An antibody Fv against a bacterial nucleotidyl transferase domain

The target was a bacterial polymerase nucleotidyl transferase domain-containing protein: MIAQKSDKTGYTKPSQTENMLHLSTVPHQAIEAFCRKHHVRRLSLFGSAARGELRPESDVDVLVEFQAEARVGFLELSRMQRELTEIFHRPVDLVPRAGLKPAIREQILEEEVVLYAA

The starting Fv had these chains: VH: QVQLVQSGAEVKKPGSSVKVSCKASGYTFYGIRDSWVRQAPGQGLEYLGIITPYTGYTNYNEKFKGRVTITADKSTSTAYMELSSLRSEDTAVYYCARLEYEFFFLLLTIAVWGQGTMVTVSS VL: DVVMTQSPLSLPVTLGQPASISCRSSQSLLDSNGSNNLYWFQQRPGQSPRRLIYKASIRASGVPDRFSGSGSGTDFTLKISRVEAEDVGVYYCMQDRQRPYTFGQGTKLEIK

In silico complex, binder last:
Amino acid sequence: MIAQKSDKTGYTKPSQTENMLHLSTVPHQAIEAFCRKHHVRRLSLFGSAARGELRPESDVDVLVEFQAEARVGFLELSRMQRELTEIFHRPVDLVPRAGLKPAIREQILEEEVVLYAA
Amino acid sequence: QVQLVQSGAEVKKPGSSVKVSCKASGYTFYGIRDSWVRQAPGQGLEYLGIITPYTGYTNYNEKFKGRVTITADKSTSTAYMELSSLRSEDTAVYYCARLEYEFFFLLLTIAVWGQGTMVTVSS
Amino acid sequence: DVVMTQSPLSLPVTLGQPASISCRSSQSLLDSNGSNNLYWFQQRPGQSPRRLIYKASIRASGVPDRFSGSGSGTDFTLKISRVEAEDVGVYYCMQDRQRPYTFGQGTKLEIK
Repeated sequence: MIAQKSDKTGYTKPSQTENMLHLSTVPHQAIEAFCRKHHVRRLSLFGSAARGELRPESDVDVLVEFQAEARVGFLELSRMQRELTEIFHRPVDLVPRAGLKPAIREQILEEEVVLYAA
Repeated sequence: QVQLVQSGAEVKKPGSSVKVSCKASGYTFYGIRDSWVRQAPGQGLEYLGIITPYTGYTNYNEKFKGRVTITADKSTSTAYMELSSLRSEDTAVYYCARLEYEFFFLLLTIAVWGQGTMVTVSS
Repeated sequence: DVVMTQSPLSLPVTLGQPASISCRSSQSLLDSNGSNNLYWFQQRPGQSPRRLIYKASIRASGVPDRFSGSGSGTDFTLKISRVEAEDVGVYYCMQDRQRPYTFGQGTKLEIK
């Protein structure tokens, strides 16, 4: 009874739209400059951001593949993660492609959104 | 501003194949996929499939399984759709439609359509 | 497959009057974030489709504000507050909640 006369048709999520506004300011040029600086071959979104399902509290999942000659350690990965967090204005979870387990690679290929490719 | 320019009209015999091209002119954004949709004369729109050019990932409508192949050439900014074993009911205008990632909404959405390519299948 | 049903299929409208087009899906288009995965496209005579609305209610860049989309779940509406001569054409809803993407049959808008 209560659910039938309530708010089924009136539901609106303006606050969710407002939270998504912050990512709309990510400039392609900043991503390109970042990728050249860190010798990135390919940078992609995956997870909830790639599916359009990002919640306000969630990290943005970013996949990175380096150029063959790159030597990137944990300290540089940490710096890259902080730099991307500044670019996206949200916490970024940076994952190297080389570290992906085989079980999830097919899912990522299906969902990923390429942001940069050399 | 990106424009999608498709190859010219084709007349084909039943049982043959057709390959339609879709070239992006202007500049190309990252965060793209190219989809293909057709429209038979006087009828509605029907999805064929999609490609992510930078990864090569494809997905096809099962209705066309085994007959449709979608490819891309990143160096020329061109996507291709090939439909084999053509039948008269494949007569349609074939469109490419580009999905672009909108950071504002965190979405891949259809942003722009090509002009269409008429493919006529007749004996 | 998700079936998309539009009504009416033919919509004669007097110039300057409002128009309303309904689209119903056989399955909910609401995703886990509460977004509705529903487009509206306009196809003018002899032209390719043009995006008007996406995510059920977000107006695409360059689309006049007389166009608006509403609805959620399985029932959606495109409204034109004041129909102009340039609005003649066929209007399609489309879902991208699941593959294959599917379209409504189209609604042909004509000026009386």

Numbering runs sequentially along each chain, and residues without a VH or VL label belong to the target. All structures were computer models, and effects on binding were predicted from them rather than measured.

The starting site centred on the target's C-terminal strand, where VH Gly31 formed a backbone-to-backbone hydrogen bond with Val114. VH Tyr30, VH Tyr54 and VH Tyr101 lay along this strand, and VH Tyr57 covered Leu109 and Glu110 in the preceding helix. CDR-H3 extended toward Met20 and Leu23, while CDR-L1 held the loop from Gly52 to Leu54.

In trial 1, VH L107D in CDR-H3 was predicted to bind worse than the starting parent. The leucine had only grazed Gly52, and the variant could not be placed reliably on the target. So marginal a contact did not explain the loss.

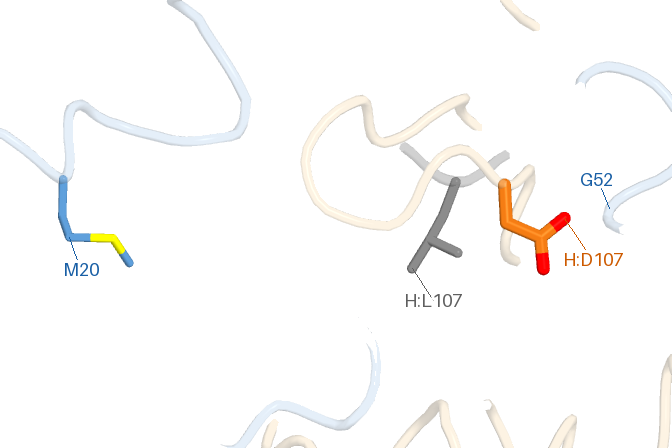
VH L107D with target Met20 and Gly52; in close-ups the old side chain is gray, the new one orange and the target's residues blue. Dashes in these pictures mark polar contacts in a single prediction; the text goes by what most predictions agree on, which may be fewer bonds.

Trial 2 paired VH Y30I in CDR-H1 with VL S35T in CDR-L1, and predicted binding was worse. The tyrosine had rested against Leu115, whereas the serine had no consistent partner. The variant's pose was uncertain; I suspected the missing ring, though the replacements were not separated.

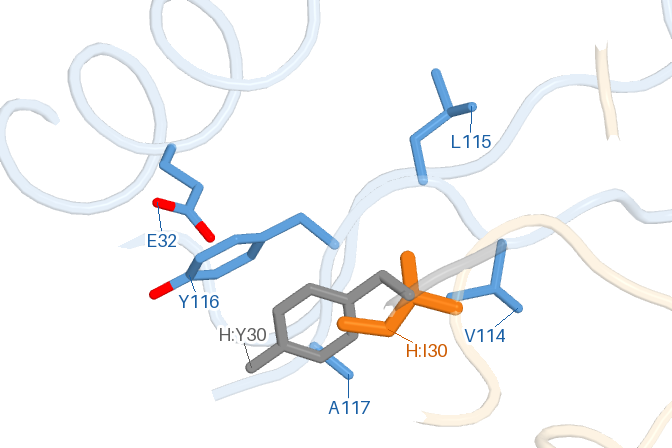
VH Y30I with target Glu32 and Val114 through Ala117.

Trial 3, combining VH Y30K with VH L106Y in CDR-H3, was also predicted to bind worse. In the parent, VH Tyr30 met Leu115, and VH Leu106 lay against Leu23 and Leu54. No dependable pose emerged, and this trial alone could not apportion the blame.

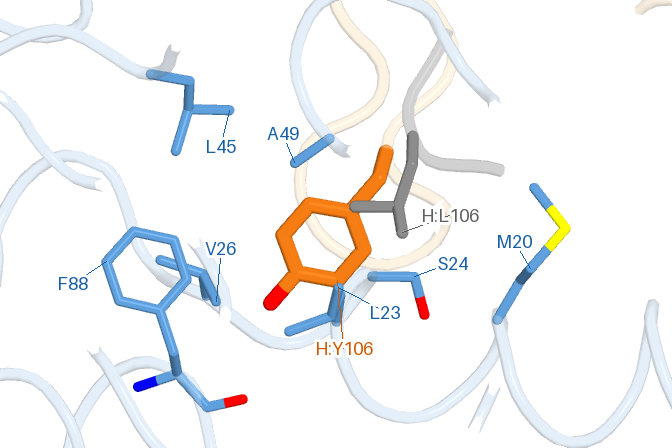
VH L106Y, overlaid on the parent's pose, with target Leu23, Leu45 and Phe88.

With VH Y30N alone, trial 4 was predicted to bind far worse and gave no well-defined complex. Asparagine is small and polar, and probably could not supply the broad nonpolar face that tyrosine had offered Leu115.

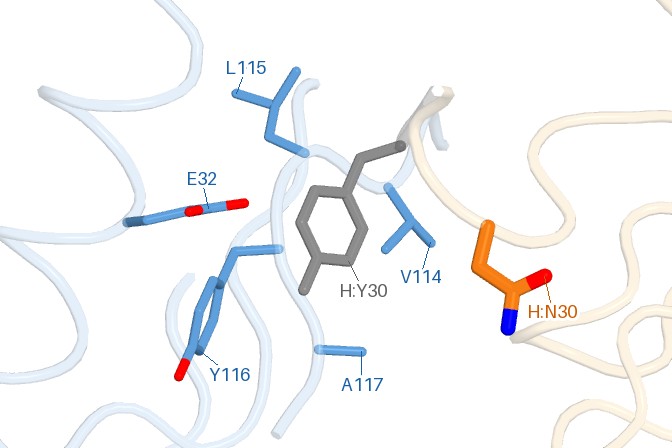
VH Y30N, overlaid on the parent's pose, with target Leu115 and Tyr116.

Trial 5 made VH L106Y by itself, which was predicted to bind far better and became the parent. Where leucine had touched Leu23 and Leu54, tyrosine reached Leu54, Val60, Phe88 and Arg90, and hydrogen-bonded to the Phe88 backbone. A larger ring with a polar tip seemed well suited to this mostly hydrophobic patch.

The Fv also shifted. VH Tyr30 gained a hydrogen bond to the Val26 backbone, while VH Arg33 lost its bond to the Glu110 backbone, VH Phe105 left Met20 and VH Leu108 left Val113. In hindsight, the lysine was the likely liability in trial 3.

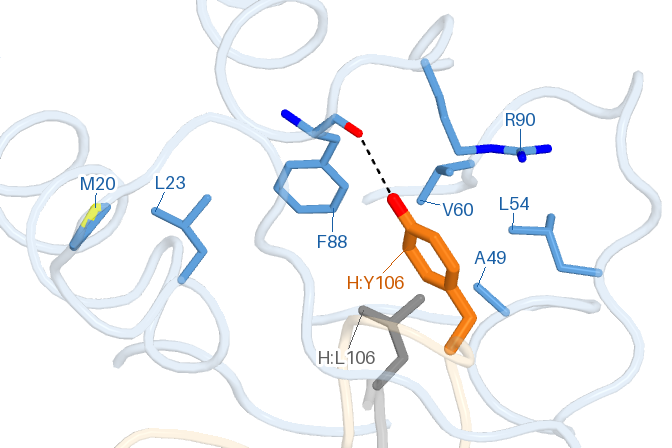
VH L106Y with target Leu23, Leu54, Val60, Phe88 and Arg90.

In trial 6, VH Y57G in CDR-H2 made predicted binding far worse. Glycine retained none of the ring's packing against Leu109 and Glu110, and may also have loosened the loop. VH Tyr27 picked up His28, but VH Tyr30 lost its bond to Val26.

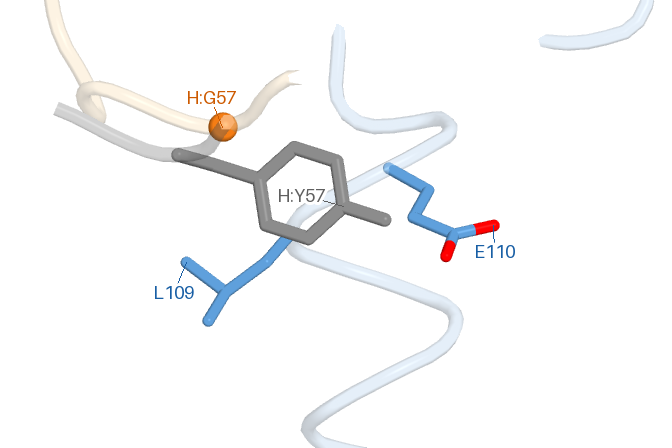
VH Y57G with target Leu109 and Glu110.

VH F105R in CDR-H3, trial 7, was predicted to bind worse. In this parent the phenylalanine leaned on Tyr11, whereas arginine found no lasting partner. The Fv moved, and VH Tyr30 traded its contacts with Val26 and His28 for packing against Tyr116. Either the lost aromatic contact or that rearrangement could have been responsible.

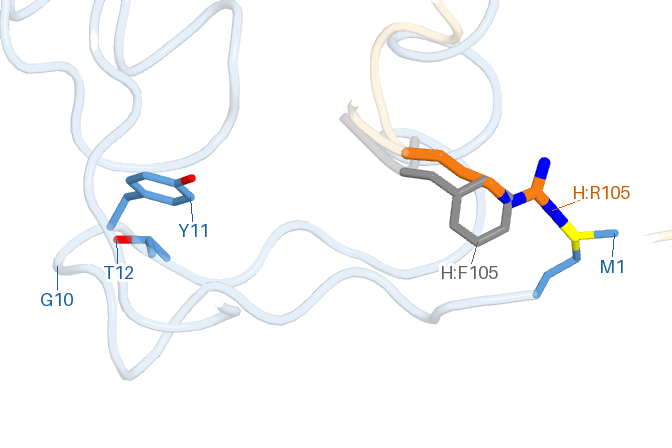
VH F105R with target Gly10, Tyr11 and Thr12.

Trial 8 introduced the neighbouring replacement VH F104P and was predicted to bind far worse. The phenylalanine had lain against Lys13 and Pro14, and the variant had no trustworthy placement. Proline restricts the backbone and removes its amide hydrogen, so it may have distorted CDR-H3.

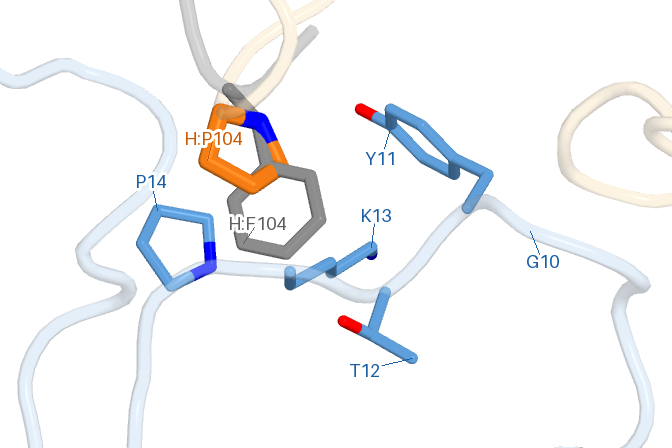
VH F104P, overlaid on the parent's pose, with target Lys13 and Pro14.

For VH Y54F in CDR-H2, trial 9, predicted binding was about the same, and the parent was kept. The ring still covered Val114 and Ala117, although the hydrogen bond from its backbone to Arg42 disappeared. As the pose shifted, VH Tyr30 exchanged its bonds to Val26 and His28 for contacts with Tyr116 and Ala117. The hydroxyl of VH Tyr54 appeared dispensable.

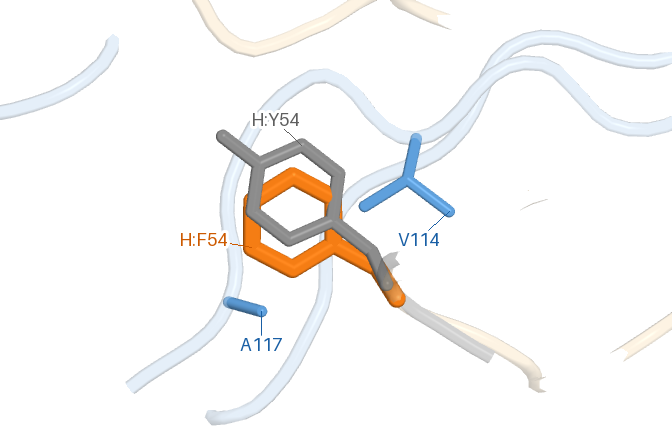
VH Y54F with target Val114 and Ala117.

Trial 10 joined VH G31L in CDR-H1 to VH F103L in CDR-H3, and the pair was predicted to bind far worse. The glycine had bonded to the Val114 backbone, and the phenylalanine had contacted Phe88 and Leu115. A new side chain might have crowded the strand, or losing the ring might have left a gap. Without a reliable pose or separate replacements, I could not tell.

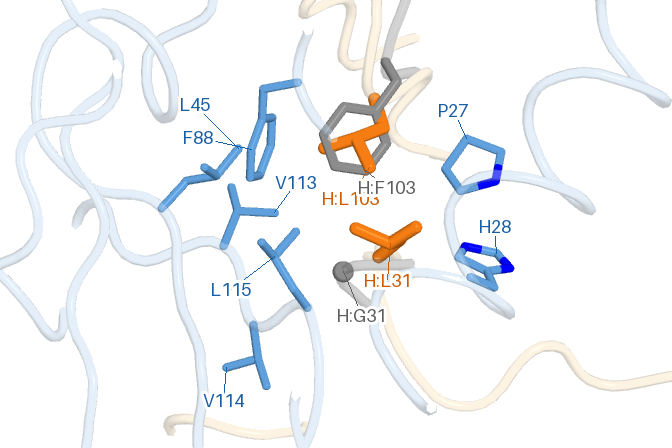
VH G31L and VH F103L with target Phe88, Val114 and Leu115.

VH F104M, in trial 11, left predicted binding essentially unchanged and was not carried forward. In a shifted pose, methionine met Met20 and Ser24 instead of Lys13 and Pro14, and VH Tyr30 lost its bond to His28. Set beside the proline result, this suggested that a flexible hydrophobic side chain could stand in for the ring.

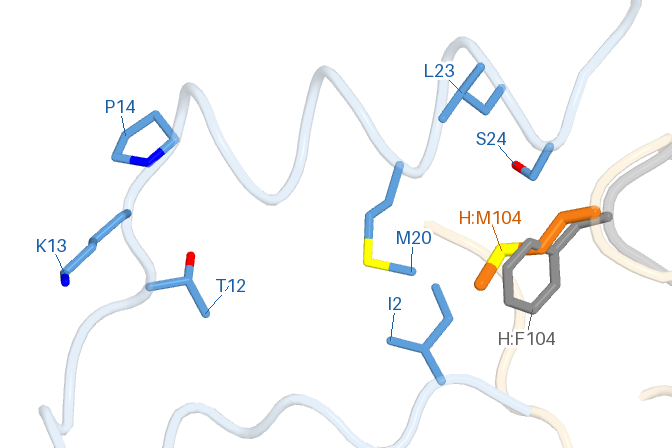
VH F104M with target Lys13, Pro14, Met20 and Ser24.

Trial 12, VL D31N in CDR-L1, was predicted to bind better and became the parent. Both side chains lay against Glu53, so the neutral amide plausibly relieved repulsion between carboxylates while preserving shape. VL Asn33 also gained a hydrogen bond to the Gly52 backbone, although bonds from VL Ser32 to Glu53 and from VH Tyr30 to His28 were lost.

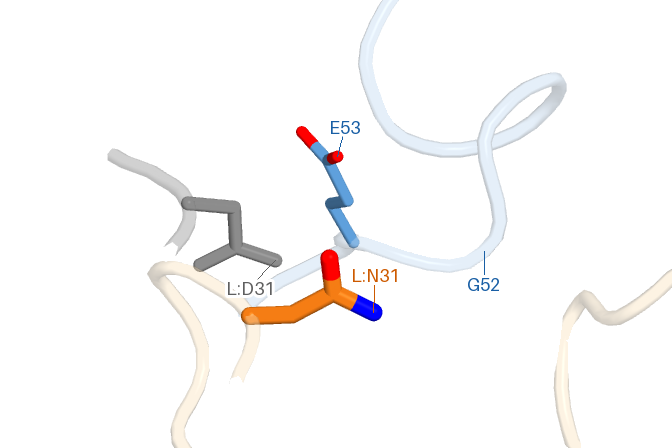
VL D31N with target Gly52 and Glu53.

In trial 13, VH F29V in CDR-H1 was predicted to bind worse. The phenylalanine had packed against His28, which valine was apparently too short to reach. The backbone of VH Tyr54 bonded to Arg42, but VH Tyr101 lost packing with Ala49, and CDR-L1 loosened its hold on Glu53.

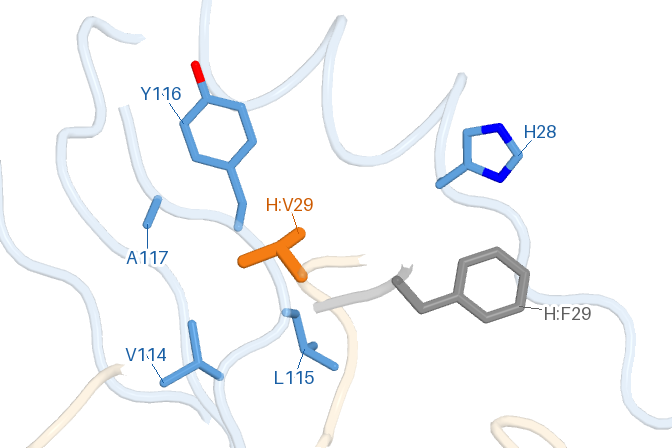
VH F29V with target His28 and Val114 through Ala117.

Trial 14 combined VH E102M and VH F105W in CDR-H3, with far worse predicted binding. Neither original residue had a persistent target contact in this parent, and the variant's placement was unresolved. The contacts offered no explanation, though an altered loop shape was possible.

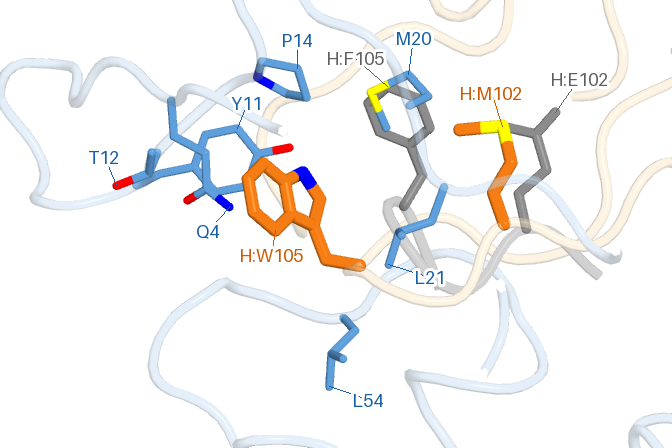
VH E102M and VH F105W with target Tyr11, Pro14, Met20 and Leu54.

In trial 15, VH Y106N together with VL S57N in CDR-L2 was predicted to bind far worse. VH Asn106 kept only Leu54, giving up Val60, Arg90 and the bond to the Phe88 backbone. The VL replacement removed a glancing contact with Thr9, and in the shifted pose VL Asn33 lost its bond to Glu53. Given trial 5, the missing tyrosine was the likelier cause, though it was not isolated here.

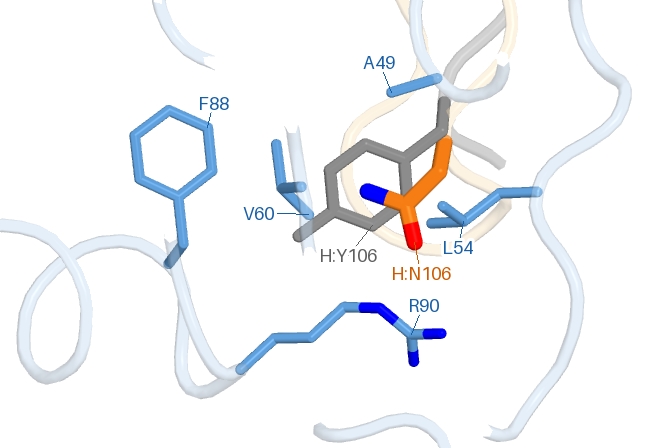
VH Y106N with target Leu54, Val60, Phe88 and Arg90.

Trial 16 paired VH L107D with VL S35N, was predicted to bind better, and became the parent. Aspartate settled against Gly52, which leucine had only brushed, while VL Asn35 gave up the serine's faint contact with that residue. VL Asn31 gained a bond to the Gly52 backbone, and VH Leu108 returned to Val113. Against that, VH Arg33 lost its bond to Glu112, VH Tyr101 its packing with Ala49, and VL Ser32 its bond to Arg55. The same aspartate had been unfavourable in trial 1, so the gain presumably depended on VL Asn35, the intervening replacements, or both.

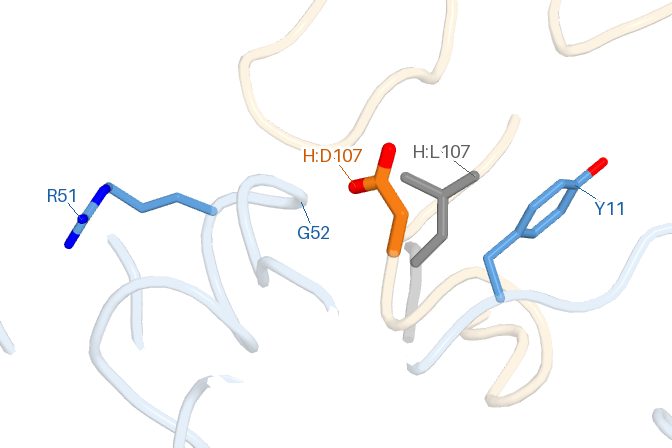
VH L107D with target Tyr11, Arg51 and Gly52.

The best design overall carried VH L106Y, VH L107D, VL D31N and VL S35N. It had a confidently modelled interface and was predicted to bind far better than the start: VH: QVQLVQSGAEVKKPGSSVKVSCKASGYTFYGIRDSWVRQAPGQGLEYLGIITPYTGYTNYNEKFKGRVTITADKSTSTAYMELSSLRSEDTAVYYCARLEYEFFFYDLTIAVWGQGTMVTVSS VL: DVVMTQSPLSLPVTLGQPASISCRSSQSLLNSNGNNNLYWFQQRPGQSPRRLIYKASIRASGVPDRFSGSGSGTDFTLKISRVEAEDVGVYYCMQDRQRPYTFGQGTKLEIK

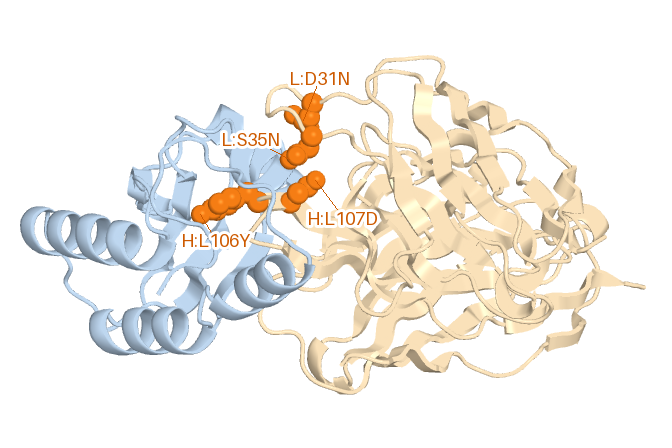
The final complex, with the target pale blue, the Fv pale orange and side chains differing from the start as orange spheres.

Taken together, the predictions favoured aromatic packing supported by hydrogen bonds to the target's backbone. The clearest preference was tyrosine at VH 106, long enough to span Leu54, Val60 and Arg90. Rings were also favoured at VH 29 and VH 30 beside His28, and at VH 57 over Leu109 and Glu110. VH 54 accepted tyrosine or phenylalanine, and VH 104 phenylalanine or methionine. VH Gly31, VH Tyr101 and VH Phe103 held the C-terminal strand in the final model, though none was varied alone. Beside Glu53, neutral asparagine was preferred to aspartate at VL 31.

The predictions argued against trimming the rings at VH 29, 30, 57 or 106, and against proline at VH 104 or arginine at VH 105. Aspartate at VH 107 appeared in a better-ranked design only alongside other replacements, so I would not expect it to help on its own.